# Reading a nanobody's interface with a DUF2251 protein

The target is a bacterial DUF2251 domain-containing protein, possibly one domain of it, and the binder is a 113-residue nanobody. Every statement about binding here is drawn from predicted structures, with nothing measured.

Target sequence: MTTEENLGNDDESFLIGEFSPDGKWCVTFEDNCETGYLYIQHINEKGETGDIFDHLWIYNQIMPPIRACKEVFILWNDDSTRACLIVDQECWGIFDLKSRRKLNAPRKDNVILEISFEVWEKGLDEKDGEKMKSVNDLNSLN

Starting nanobody: DVQLVESGGGLVQPGGSLRLSCAASESIVRRNAMAWYRQGPGEQRELVAVIFIFGAKLYADSVKGRFTISRDNAKNMVYLLMSNLRPEDTAVYYCNRLHGGPWGQGTQVTVSS

Residues are numbered sequentially along each chain, not by an antibody scheme.

The starting design sits against the target's strands and neighboring loops. In CDR2, F52 lies against target E30, Y37, Y39, I52 and H55, while F54 covers target S13, L15 and E30. Binder I53 and K57 make backbone hydrogen bonds to target E30 and I52, respectively. CDR1 reaches target N32 and Y37, and CDR3 meets target Y37, H55 and W57.

Each trial alters the baseline, meaning the best design so far, and is compared with it. Changes always name binder residues.

## 1. F52I

Binder F52 rests its ring against target E30, Y37, Y39, I52 and H55. With isoleucine there, the modelled interaction gets far weaker, and no reliable pose emerges. Isoleucine is still hydrophobic, but it is smaller and branches near the backbone, so it probably cannot replace a flat ring among these largely aromatic neighbors.

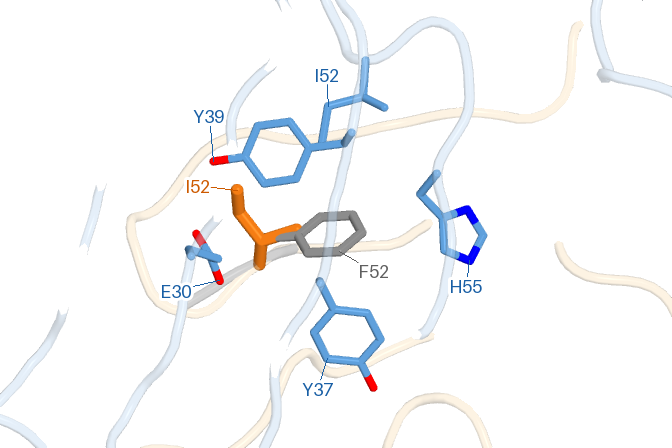
F52I laid onto the earlier pose near target E30, Y37, Y39, I52 and H55, with the old side chain gray, the new one orange and target residues blue. Only one of the repeated predictions is pictured each time, with dashes for its possible hydrogen bonds; the text goes by what most predictions agree on, which may be fewer bonds.

## 2. K57M/H99S

Binder K57 forms a backbone-to-backbone hydrogen bond with target I52, and H99 leans on target W57. The calculation disfavors the pair, and the binder's placement becomes uncertain. Methionine keeps the same backbone groups, whereas serine has no ring to offer the tryptophan. That makes H99S a plausible cause, though the changes are not tested separately.

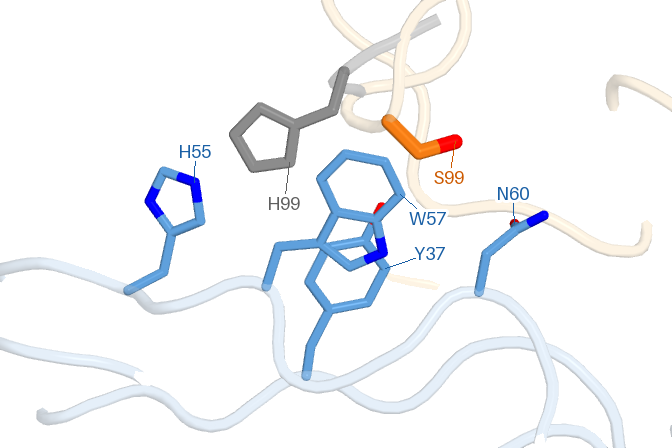
H99S laid onto the earlier pose, with target Y37, H55, W57 and N60.

## 3. N32Q/L58F

Binder N32 only grazes target N32 and T35, while L58 lies against target I52, D54 and H55. The modelled interaction gets stronger, and both changes enter the baseline.

Q32 now hydrogen-bonds to target N32, and F58 keeps the leucine's partners while adding target F53 and K133. Elsewhere, binder K64 gains a salt bridge to target D137, and H99 contacts and hydrogen-bonds to target Y37. The longer amide and the broader ring could each contribute.

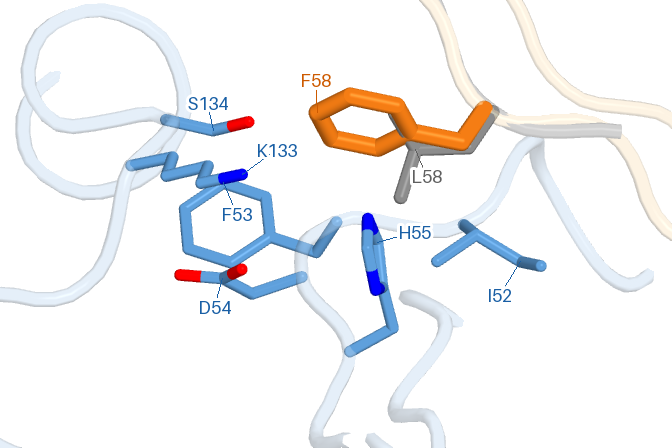
L58F beside target I52, F53, D54, H55, K133 and S134.

## 4. F54N/R97Y

Binder F54 covers target S13, L15 and E30, and in this baseline R97 forms a salt bridge with target E34. This variant is disfavored by the calculation.

N54 still touches target L15 and hydrogen-bonds to E30 and Y39, but Y97 finds no lasting partner. Binder L98 also loses its backbone bond to target Y37 while gaining contact with H55. The new polar contacts apparently do not repay the loss of a ring, a charge pair, or both.

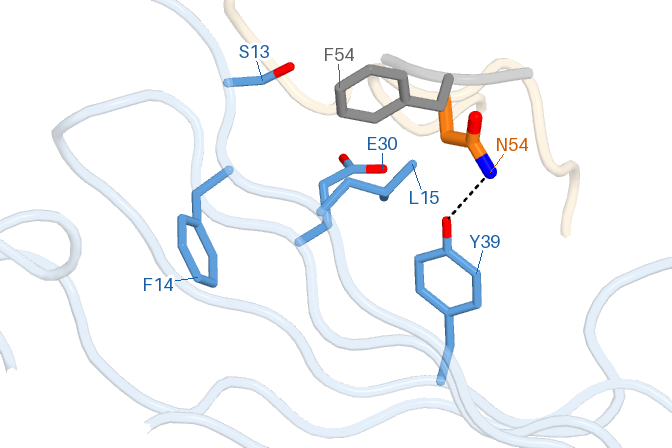
F54N among target S13, F14, L15, E30 and Y39.

## 5. R30L/F54L

Binder R30 brushes target N9 and D10, and F54 sits on target S13, L15 and E30. Replacing both with leucine makes the modelled interaction much weaker and leaves no dependable pose. The variant gives up both an aromatic contact and a positive charge near an acidic loop, and either might matter.

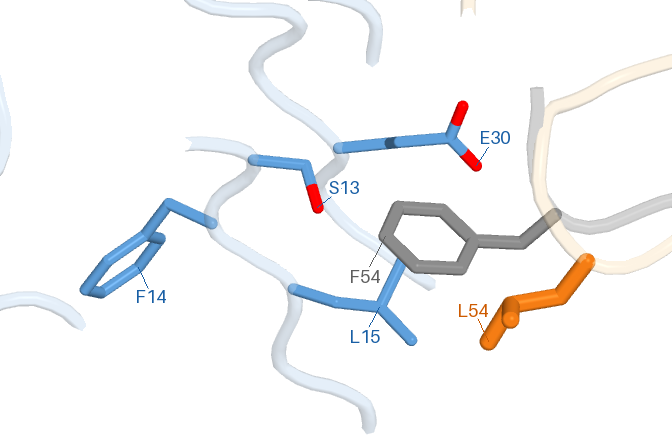
F54L with target S13, F14, L15 and E30.

## 6. R31K

Binder R31 hydrogen-bonds to target N32 through its backbone. With lysine, the modelled interaction is essentially unchanged, and the baseline stays. K31 makes the same bond, as expected when a swap preserves both the backbone and the charge.

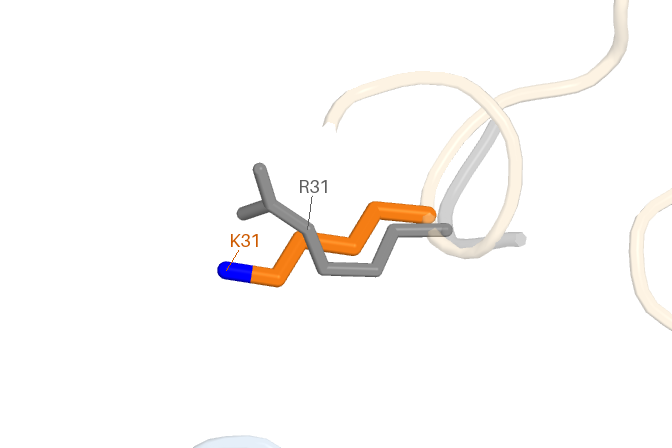
R31K, with no target residue close enough to be drawn.

## 7. F52W/F54L

Binder F52 fills the site around target Y37, Y39 and H55, with F54 alongside on target S13, L15 and E30. The calculation strongly disfavors the combination and cannot place it with confidence. Tryptophan may be too bulky, but F54L also appears in the poorly rated trial 5, so tryptophan cannot be judged alone.

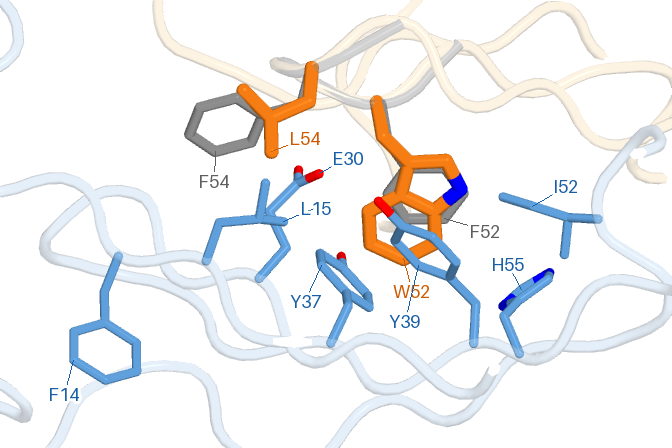
F52W/F54L laid onto the earlier pose, with target F14, L15, E30, Y37, Y39, I52 and H55.

## 8. F54I

This time binder F54, with its contacts to target S13, L15 and E30, is the only residue changed. The modelled interaction gets weaker. I54 holds on to target L15 but loses the other two, suggesting that the patch needs the reach of a ring as well as hydrophobicity.

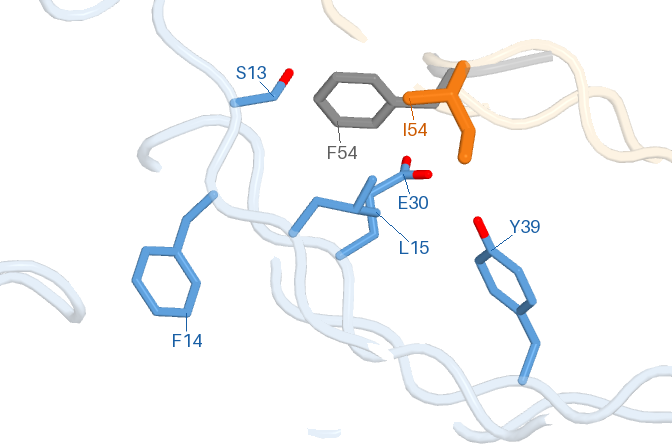
F54I near target S13, F14, L15, E30 and Y39.

## 9. I53V/G55I

Binder I53 rests against target E30 and N32 and bonds to E30 through its backbone, while G55 scarcely meets target E4. The calculation disfavors these changes.

V53 keeps the hydrogen bond but loses the side-chain contacts, and I55 gains no stable partner. Binder F54 adds a backbone bond to target E30, while the K64 bridge to target D137 disappears. The shorter valine may leave a gap, or a branched residue at 55 may strain the loop.

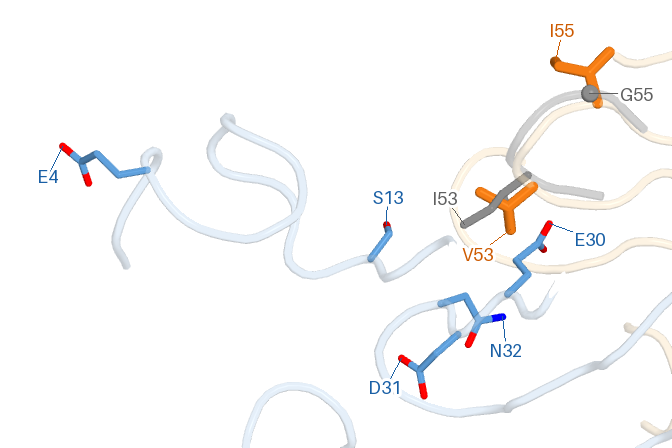
I53V/G55I with target E4, S13, E30, D31 and N32.

## 10. F54Y

Tyrosine adds a hydroxyl to binder F54, the ring lying on target S13, L15 and E30. The calculation rates the variant about level with the baseline, which is retained.

The pose, however, is different. Y54 makes backbone bonds to target E30 and N32 and settles against E30, Y37, Y39, I52 and H55, the site F52 occupies in the baseline. This hints that the site attracts aromatic rings, but does not show that tyrosine fits the original patch.

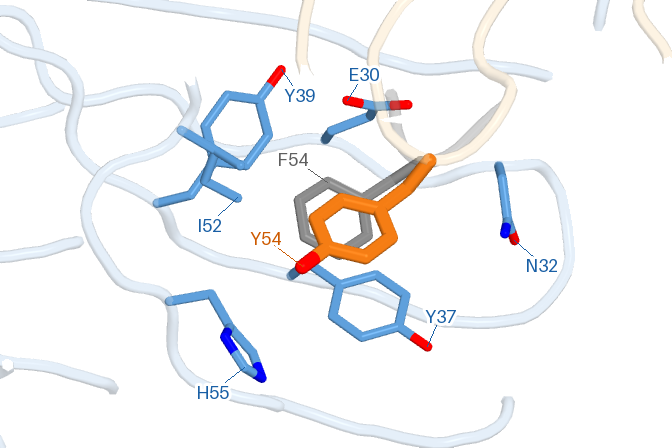
F54Y with the old binder laid onto the new pose, near target E30, N32, Y37, Y39, I52 and H55.

## 11. A33P

Binder A33 makes only slight contact with target Y37 in this baseline. Proline is favored by the calculation and is carried forward. P33 sits more fully against the tyrosine. Proline rings often pair well with aromatic faces, and the restricted backbone may also steady CDR1.

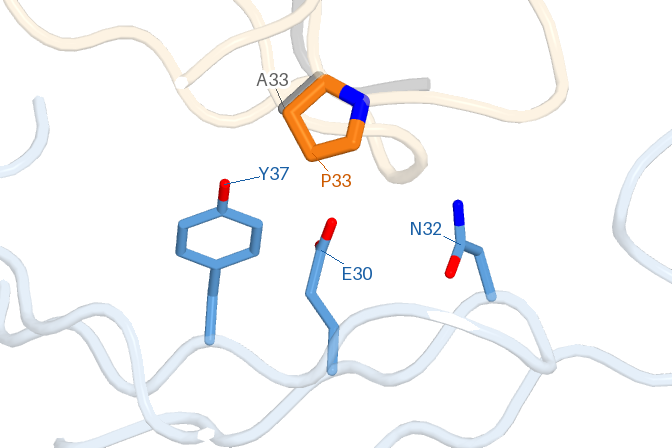
A33P beside target E30, N32 and Y37.

## 12. F58V/L98Y

Binder F58 spans target I52, F53, H55 and K133, while L98 touches target Y37 and bonds to it through the backbone. Together, the changes weaken the modelled interaction.

V58 reaches only target I52. Y98 contacts target Y37 and H55 and hydrogen-bonds to H55, but lacks the old backbone bond. Binder Y59 gains a backbone bond to target K133, and K64 loses its bridge to target D137. Reduced coverage at 58 is a likely cost, though L98Y may share responsibility.

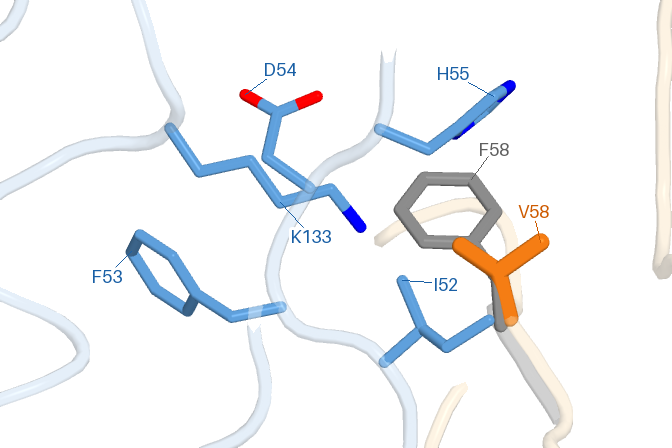
F58V with target I52, F53, D54, H55 and K133.

## 13. F52V

Valine replaces binder F52 amid target E30, Y37, Y39, I52 and H55. The modelled interaction gets far weaker, with no trustworthy pose. As with isoleucine, a small branched side chain probably leaves too much of this site unfilled.

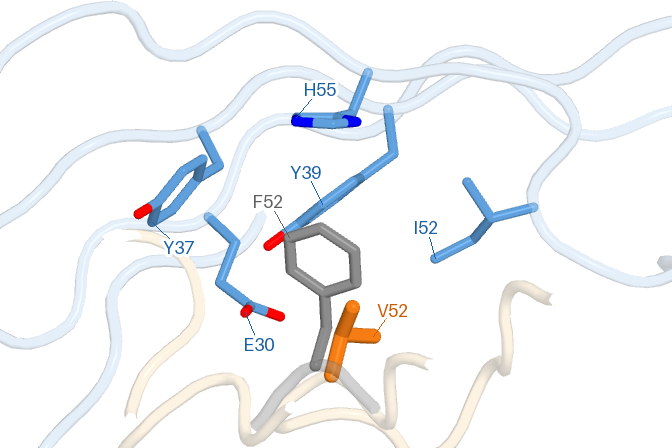
F52V near target E30, Y37, Y39, I52 and H55.

## 14. R30S/K57L

Binder R30 now lightly touches target L7 and G8, and K57 pairs its backbone with target I52. The variant is disfavored by the calculation.

The binder adopts another pose, in which S30 has no persistent contact and the L57 backbone bonds to target S13. Losing two positive charges against an acidic target could matter, but the contacts alone do not explain the shift.

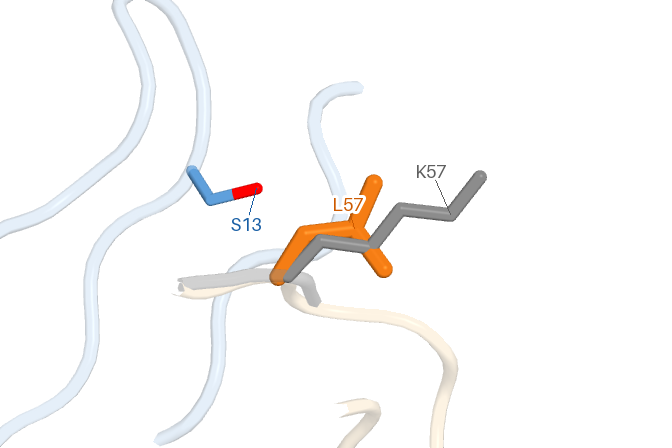
K57L with the old binder laid onto the new pose, beside target S13.

## 15. Q32N/G55D

Binder Q32 hydrogen-bonds to target N32 and E34, while G55 has no regular target partner. The modelled interaction gets stronger, and this variant becomes the baseline.

The restored binder N32 bonds only to target N32, D55 makes no consistent contact, and the K64 bridge to target D137 is lost. These contacts do not account for the gain. Aspartate might suit the CDR2 turn better than isoleucine, but neither change is isolated.

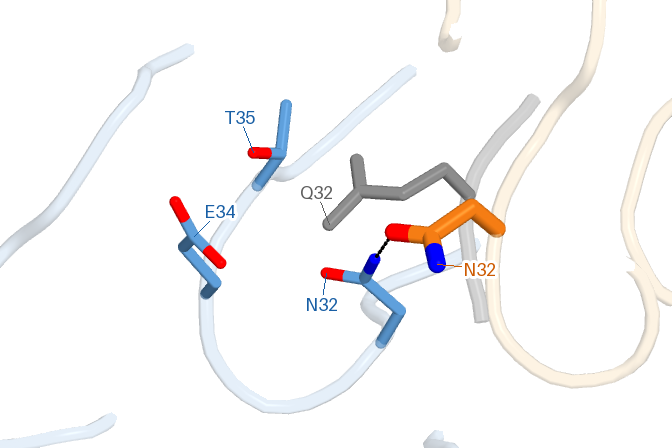
Q32N with target N32, E34 and T35.

## 16. F52L/F54V

Binder F52 contacts target E30, Y37, Y39, I52 and H55, and F54 contacts target S13, L15 and E30. The calculation heavily disfavors replacing them and yields no convincing pose. Removing both rings probably compounds the losses seen when either alone becomes aliphatic.

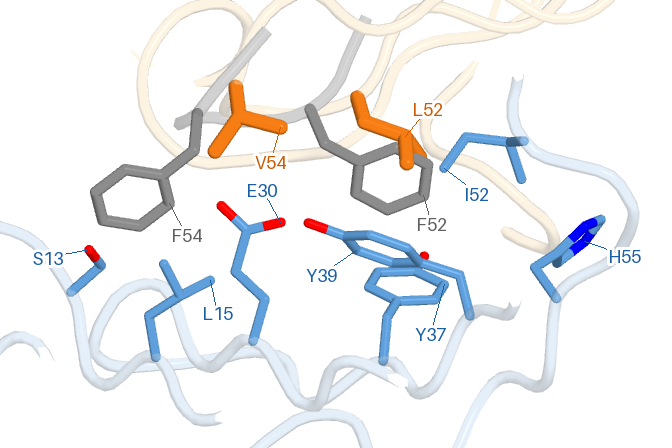
F52L/F54V among target S13, L15, E30, Y37, Y39, I52 and H55.

## What the target wants from a binder

The best design comes from trial 15 and differs from the start by A33P/G55D/L58F. It is strongly favored over the start by the calculation, although its predicted interface is only moderately confident.

Final nanobody: DVQLVESGGGLVQPGGSLRLSCAASESIVRRNPMAWYRQGPGEQRELVAVIFIFDAKFYADSVKGRFTISRDNAKNMVYLLMSNLRPEDTAVYYCNRLHGGPWGQGTQVTVSS

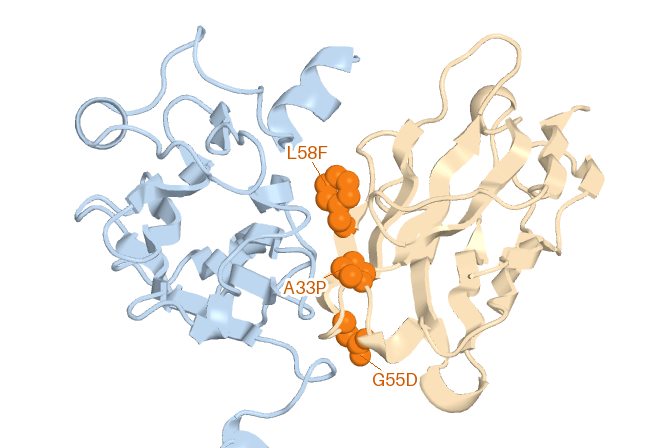
The final complex, with the target pale blue, the binder pale orange and side chains that differ from the start as orange spheres.

The predictions favor an aromatic CDR2. Binder F52 matters most, filling the site formed by target E30, Y37, Y39, I52 and H55, with F54 covering S13, L15 and E30. Proline at binder 33, against target Y37, is the one gain traced to a single change. Phenylalanine at 58 also looks useful for its broad contact around target I52, F53 and H55, although it is only tested alongside other changes.

Around this core, the favored design keeps backbone hydrogen bonds from binder R31, I53, K57 and L98 to target N32, E30, I52 and Y37, respectively, and sets H99 against target Y37 and W57. Binder position 31 accepts lysine, 32 works with either amide, and 55 accommodates aspartate. The K64 salt bridge appears dispensable.

Above all, the predictions argue against aliphatic replacements at 52 and 54. More tentatively, they discourage shrinking binder 53, 58 or 99, or removing the positive charges at 30, 57 and 97.